The target is a DUF6894 domain-containing protein from Tardiphaga, or possibly one domain of it: MPRFHFPIVDGTKLDDLIGVELRNEEQAKKQAELIAHQLALIQASKDARNVVVIDEDGDEVHKVPF

The starting binder is this nanobody, numbered sequentially along its chain: QVKLEESGGGLVQAGRSLRLSCAASEHLLSLLSMGWFRQAPGKERESVAVILIRQGYTSYADSVKGRFTISRDNAKKTLYLQMNSLKPEDTAVYYCAAIGPGSPEYDSWGQGTQVTVSS

Folding the sequences together gives this model.
Amino acid sequence: MPRFHFPIVDGTKLDDLIGVELRNEEQAKKQAELIAHQLALIQASKDARNVVVIDEDGDEVHKVPF
Amino acid sequence: QVKLEESGGGLVQAGRSLRLSCAASEHLLSLLSMGWFRQAPGKERESVAVILIRQGYTSYADSVKGRFTISRDNAKKTLYLQMNSLKPEDTAVYYCAAIGPGSPEYDSWGQGTQVTVSS
Repeated sequence: MPRFHFPIVDGTKLDDLIGVELRNEEQAKKQAELIAHQLALIQASKDARNVVVIDEDGDEVHKVPF
Repeated sequence: QVKLEESGGGLVQAGRSLRLSCAASEHLLSLLSMGWFRQAPGKERESVAVILIRQGYTSYADSVKGRFTISRDNAKKTLYLQMNSLKPEDTAVYYCAAIGPGSPEYDSWGQGTQVTVSS
């Protein structure tokens, strides 16, 4: 299974160095949406804050604001 | 499914502090996220604090910002909630919850620990 990473980027970067194995890119996008949704439920409005999806080649393949 | 067990609740006077602990049956780094939730009598359960385990990102409800701190100790497989400057409005059953890898929701919940803040 490919491994994906979900750093948080809001002007600075909090890395997800370990990541998680997920079946495919679609499942990684869904996990990023879940993370963003949970953070948005707790926090006030978001501007330049994103959950980013990094694939195992190190490429950014998706981002979700929260 | 990770098993979660809360402790540290009790009766405390307003203005005082408590620290809640949540022991997990699995290494925390295998989890996406953990959080503390609370439910007061007659109210819906609400999010209090969340931590993204791998990133270390924390987030708090407005009502507890500046008073509560979420943290964890990966070696002890334990999540904490430090609750300072407690108010009667903080009275609730507090729950620890976790989201496993690939899970679409909080799929593991503790049984809860009662926190009662008297004036």

All structures and outcomes here are computed, not measured, with each effect judged by comparing predicted interfaces.

Does the S33T variant bind the target less well than the starting nanobody? No, it is predicted to bind better. Neither serine nor threonine at this CDR1 position keeps a steady hold on the target, but the binder's neighboring L32 gains a contact with target L34. Threonine's extra methyl group may help indirectly by settling the loop. S33T is carried forward.

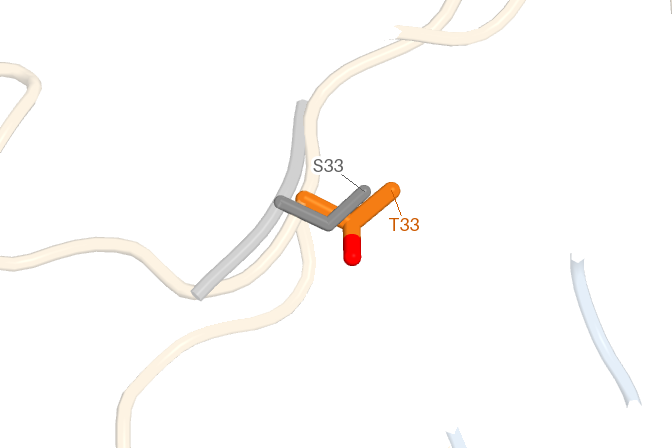
The S33T swap, with the old side chain gray and the new one orange; target residues are blue in close-ups, though none is near enough to appear here. These views use one predicted model apiece and draw its polar contacts as dashes; only those that persist from model to model count as bonds in the text.

What do the CDR3 swaps I99V and S103G do to target engagement? They probably weaken it greatly. Valine still meets target Q38, and glycine grazes target L34 as serine did. The losses lie in CDR2, where L52 leaves target I8 and I35, and Y57 leaves target F66. New contacts with target I42 and L34 apparently cannot compensate, and both swaps are dropped.

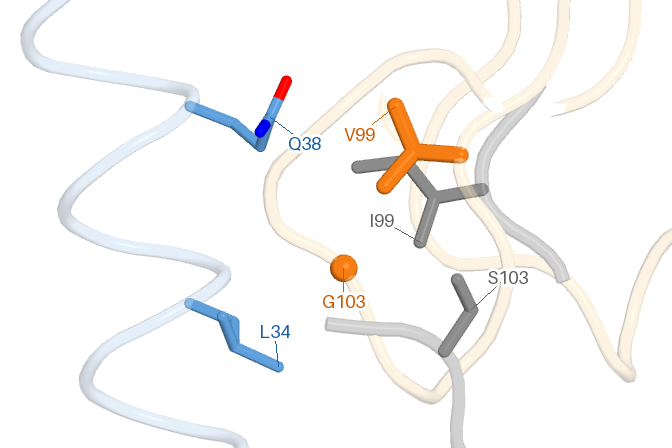
I99V and S103G beside target L34 and Q38.

Would you agree that V50T with S59R improves on the best design so far? The prediction disagrees: binding is far worse, with no reliable placement on the target. In CDR2, V50 normally rests against target I42 and S59 hydrogen-bonds to target Q43. A hydroxyl and a long, charged side chain may be poor company for that greasy isoleucine, though either swap could be responsible.

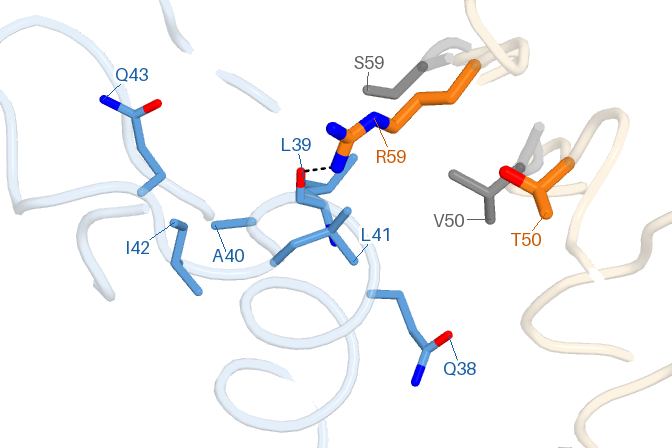
V50T and S59R with target Q38 through Q43.

Does the variant with L29M and Q55F bind less well than the best design so far? Yes, far less well in the prediction, which finds no convincing complex. L29 in CDR1 lies against target I18, while Q55 in CDR2 sits by target I8 and D16 and hydrogen-bonds to the backbone of target F6. Phenylalanine's side chain cannot make that bond, a plausible cost, although L29M may contribute too.

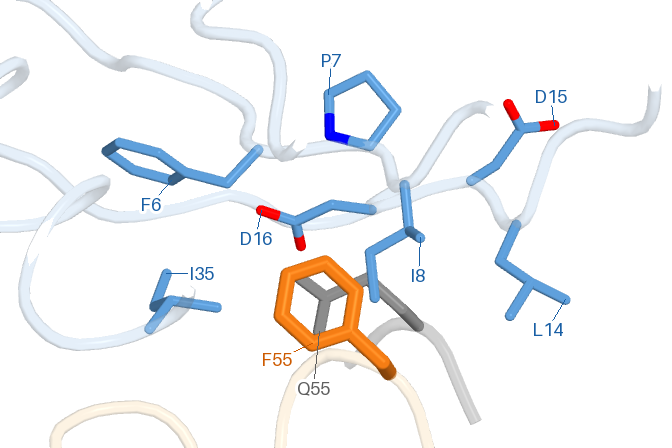
Q55F among target F6, I8, D16 and I35.

What is the predicted consequence of L29G, Y57E and S103G? Probably weaker engagement. The Y57 ring in CDR2 covers a hydrophobic patch of target I8, L14, L39 and F66. Glutamate keeps only L14 and L39, while forming a salt bridge with target R49. G29 gives up the leucine's firm contact with target I18, and G103 stays marginal. The binder shifts, pulling its L52 off target I8 and I35, so the new charge pair seems a poor return for the lost hydrophobic contact.

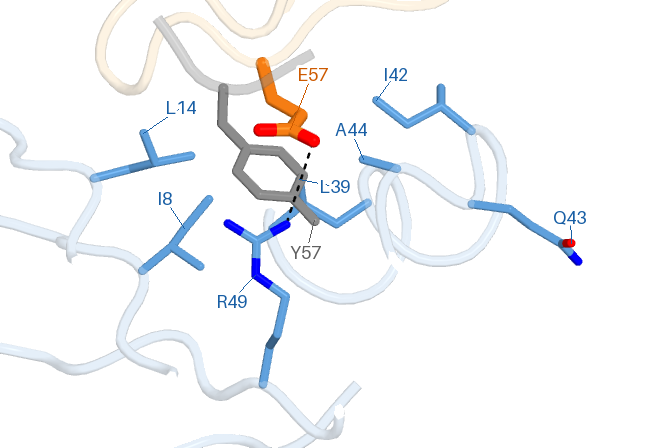
Y57E with target I8, L14, L39 and R49.

Is it fair to claim that Y57I with S103M makes a better binder? No, it is predicted to be far worse, and its position on the target becomes uncertain. Isoleucine is hydrophobic, but probably cannot span target I8, L14, L39 and F66 as the flat tyrosine ring does. Methionine also adds bulk where serine only brushed target L34, so the cause is not isolated.

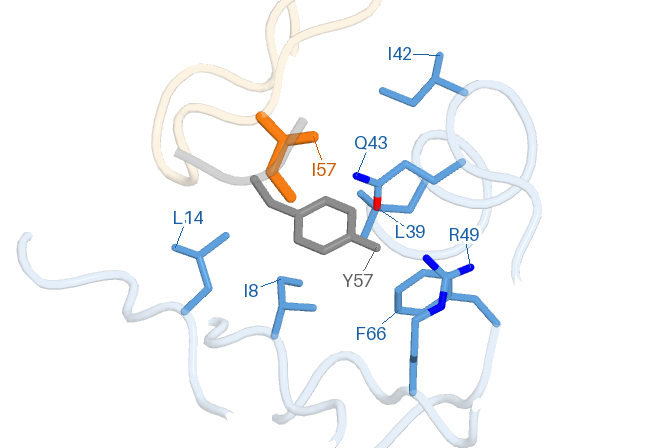
Y57I facing target I8, L14, L39 and F66.

Do R54Q and S103Y leave the nanobody binding less well than the best design so far? Yes, predicted binding falls sharply, and no dependable complex emerges. R54 in CDR2 lies along target D16, G19 and V20, forming a salt bridge with D16 and a hydrogen bond with target Q31. Glutamine is shorter and lacks the charge. That makes it a natural suspect, though the large tyrosine near target L34 could also matter.

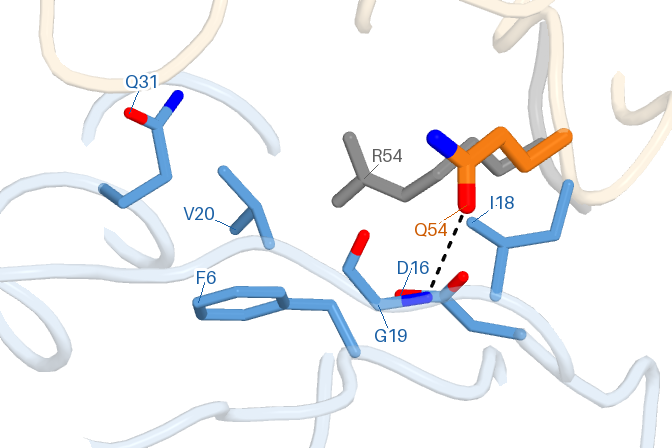
R54Q near target D16, G19, V20 and Q31.

How is engagement expected to change with L29I and R54K? It probably becomes much weaker, with the binder finding no clear place to sit. Lysine keeps the positive charge but lacks arginine's flat, branched tip, which may be needed to serve target D16 and Q31 together. Isoleucine also reshapes the side chain that meets target I18. Two conservative-looking swaps can add up to a large predicted loss.

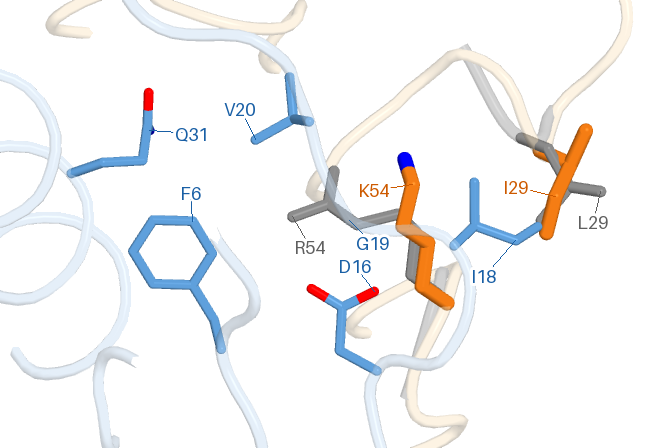
L29I and R54K with target D16, I18, V20 and Q31.

Would you agree that S103G alone makes a better binder? The prediction says it is far worse, with no trustworthy arrangement of the two proteins. Serine only skims target L34, so its contacts do not explain this. Glycine may loosen CDR3 unhelpfully in this particular sequence. This step also shows that the loss with I99V and S103G need not have come from the valine.

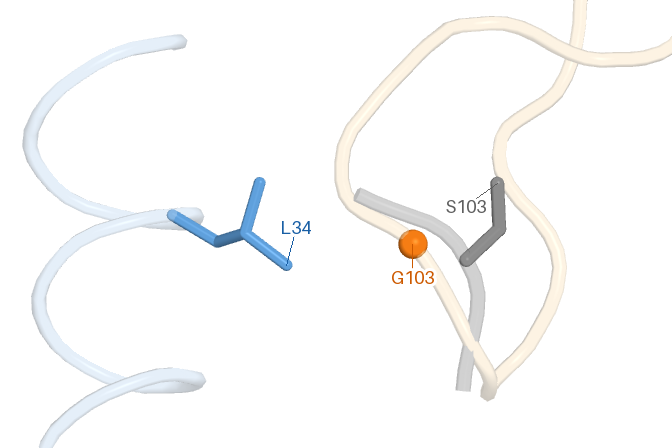
S103G next to target L34.

Does the variant with R54Y and E105Y bind less well than the best design so far? Yes, it is modelled as far weaker and cannot be placed with confidence. Tyrosine at 54 offers bulk but no salt bridge to target D16. E105 in CDR3 has only a glancing contact with target L34, so the arginine looks the likelier loss, though this pair cannot establish that.

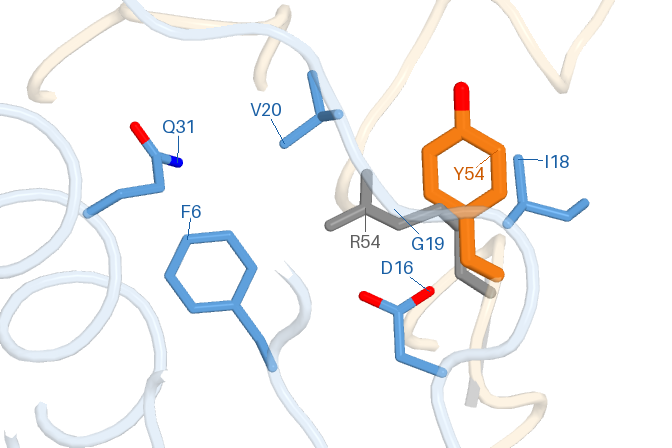
R54Y alongside target D16, G19, V20 and Q31.

What should we expect from L32Q, Y57Q and S103Y? Probably weaker engagement. In CDR1, Q32 gains a hydrogen bond to target Q31 and stays against target I35, but loses target L34. Meanwhile the binder's R54 loses its own bond to Q31. Q57 keeps target I8, L14 and L39 but not F66, and Y103 remains peripheral. Even with a new bond from the binder's T33 to target Q38, polar side chains seem to serve these largely hydrophobic surfaces less well.

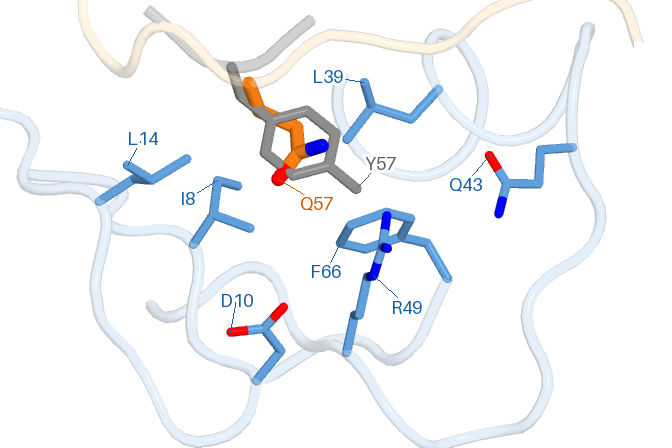
Y57Q with target I8, L14, L39 and F66.

Does the claim that L29I, Y57D and S103G improve binding hold up? No, predicted binding is far worse, and the binder's placement is unresolved. Aspartate would put a short, charged group where tyrosine covers target I8, L14, L39 and F66, and isoleucine alters the side chain facing target I18. However, S103G has already produced a comparable result alone, so this step says little about either partner.

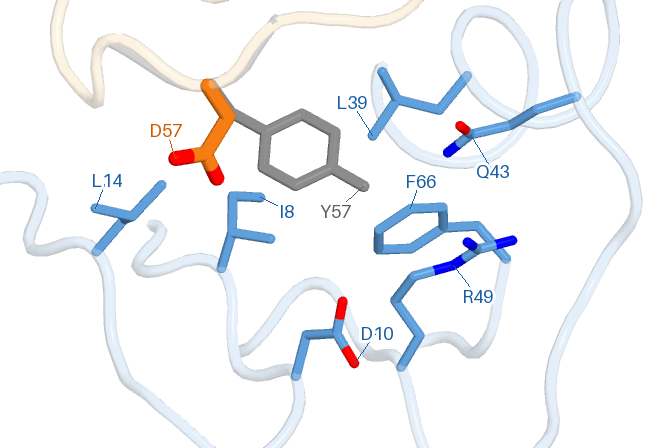
Y57D near target I8, L14, L39 and F66, with the variant laid onto the earlier design's pose.

Does the P104W variant bind less well than the best design so far? Yes, far less well, according to the prediction. The CDR3 proline only grazes target L34, whereas tryptophan lies against target E33, L34 and H37, and its backbone hydrogen-bonds to target Q38. These added contacts do not explain the loss. Proline restricts the backbone, and its contribution to loop shape may be worth more than the extra surface.

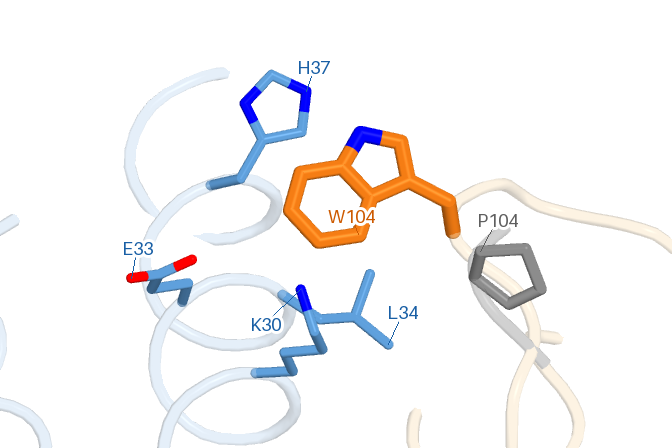
P104W beside target K30, E33, L34 and H37.

What is the likely effect of Y57F, S103Y and Y106F on engagement? It probably weakens. F57 keeps the tyrosine's hydrophobic partners and adds target R49, F106 in CDR3 still meets target Q38, and Y103 hardly reaches target L34. Elsewhere, the binder's Q55 gains contact with target F6, but its L32 loses target L34 and its R54 loses the bond to target Q31. Those indirect losses may matter, but cannot be assigned to one swap.

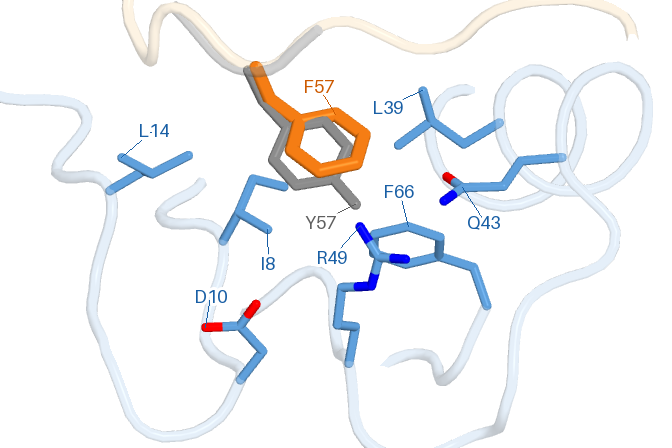
Y57F among target I8, L14, L39, R49 and F66.

Would you agree that R54L with Y57W makes a better binder? The prediction disagrees strongly: it is far worse, and no credible complex forms. Leucine cannot supply arginine's salt bridge to target D16 or its bond to target Q31. Tryptophan stays aromatic but may fit awkwardly over target I8, L14 and L39. Two major CDR2 contacts change at once, so their costs cannot be separated.

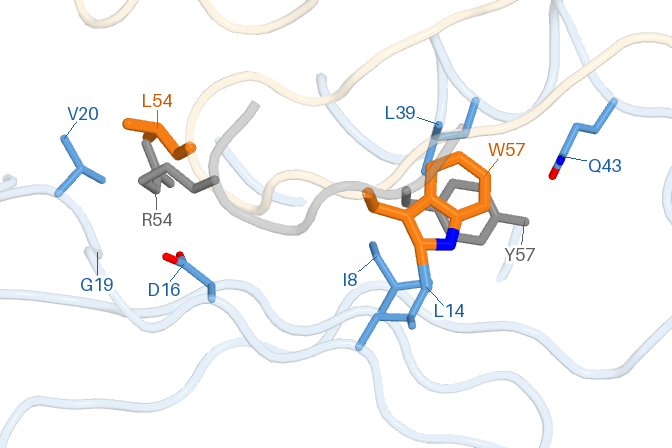
R54L and Y57W with target I8, L14, D16, V20 and L39.

Does the variant with V50L and I99M bind less well than the best design so far? No, it is predicted to bind about as well. L50 keeps target I42 and reaches target L39, while M99 keeps target Q38 and reaches target L34. There seems to be room for these hydrophobic alternatives along the target helix, but no net reward. The design with S33T alone stays in place.

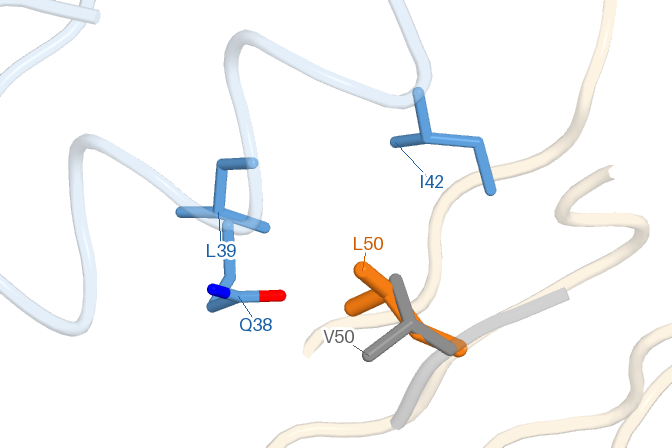
V50L against target Q38, L39 and I42.

What is the predicted consequence of S59L, I99G and S103G? Probably stronger engagement. L59 trades serine's hydrogen bond to target Q43 for hydrophobic contact with target L39, I42 and F66. G99 largely vacates the space by target Q38, and the binder's T33 now rests against that glutamine and hydrogen-bonds to it. G103 remains marginal, while framework S47 gains a bond to the backbone of target L41.

The leucine plausibly fills out the hydrophobic patch, and the glycine at 99 may make room for T33, but neither is tested alone. S103G, so costly by itself, evidently depends on its surroundings. All three swaps are carried forward.

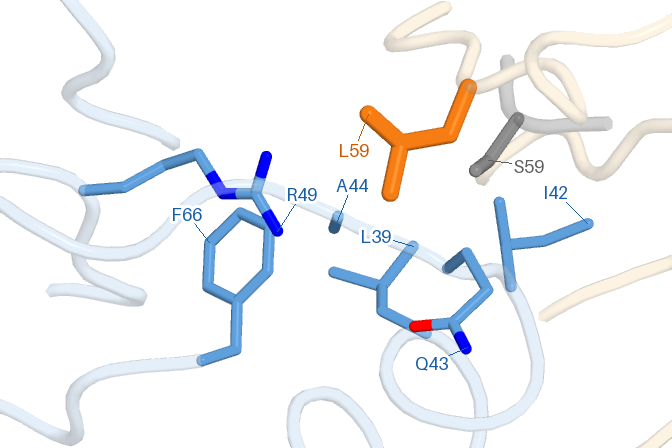
S59L with target L39, I42, Q43 and F66.

Is it fair to claim that L52V with G100V beats this new best design so far? Yes, it is predicted to bind better. In CDR2, the smaller V52 keeps all of leucine's partners, target I8, I35 and L39. In CDR3, V100 loses glycine's backbone bond to target Q38 and has no steady contact of its own.

Around them, the binder's R54, Q55 and L59 gain target I18, F6 and Q43 respectively. Its L29 leaves target I18, its L32 leaves target L34, and its S47 loses the bond to target L41. CDR2 may be seating more snugly, though the contacts give no clear explanation. Both swaps are kept.

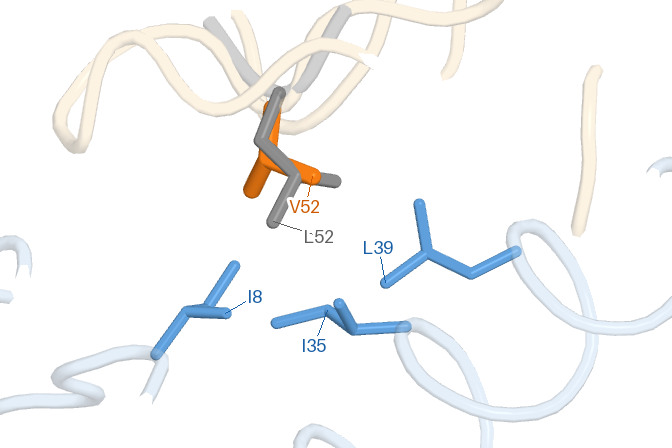
L52V among target I8, I35 and L39.

Does the G103I variant bind less well than the best design so far? Yes, predicted binding is weaker. Like glycine, isoleucine only brushes the target helix. The binder gains contacts with target Q31, L34 and L41, but its R54 leaves target I18, its P101 leaves target V20 and its E105 leaves target L34. The branched side chain may disturb the shape of CDR3 while adding little itself, so glycine stays.

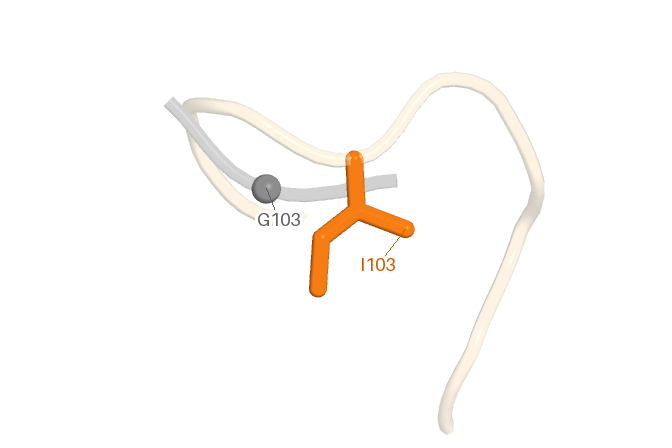
G103I, with the old binder laid onto the new pose and no target residue near enough to be drawn.

The best design overall carries S33T, L52V, S59L, I99G, G100V and S103G. It has a confidently modelled interface and is predicted to bind far better than the starting nanobody: QVKLEESGGGLVQAGRSLRLSCAASEHLLSLLTMGWFRQAPGKERESVAVIVIRQGYTLYADSVKGRFTISRDNAKKTLYLQMNSLKPEDTAVYYCAAGVPGGPEYDSWGQGTQVTVSS

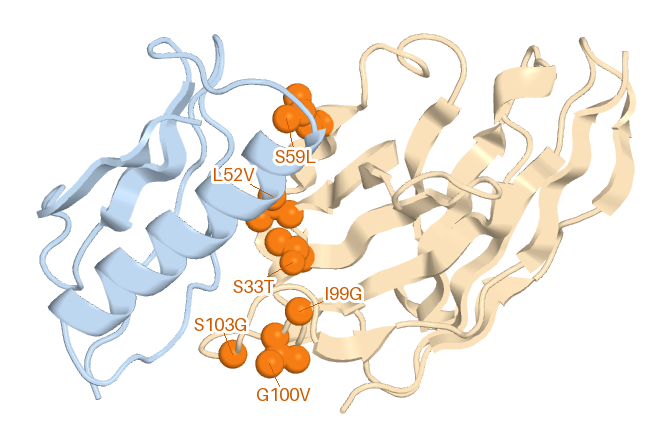
The final complex, with the target pale blue, the binder pale orange and the side chains that differ from the start as orange spheres.

The predictions favor a binder that covers the target's hydrophobic surface at I8, L14, I35, L39, I42 and F66, mainly with CDR2. That means modest aliphatic side chains at binder positions 50, 52 and 59, and tyrosine at 57, which in the final design also hydrogen-bonds to target D10. Beside this patch, they favor binder R54 for its salt bridge to target D16, and binder Q55 for its bond to the backbone of target F6. Every variant replacing R54, Q55 or Y57 fares worse, although each also carries other swaps.

Along the target helix, the favored design sets leucine at binder position 32 against target Q31 and I35. Its T33 hydrogen-bonds to target Q38, its Y106 rests against the same residue, and its E105 bonds to target H37. Within CDR3, the predictions prefer glycines at 99 and 103 as part of the full combination, with valine at 100 and proline retained at 104.

They discourage charged or polar replacements over the hydrophobic patch, giving up the binder's arginine at 54, and adding bulk at 103 or 104. Extra contacts alone do not reliably improve predicted binding, and a CDR3 swap is best judged in the sequence that will carry it.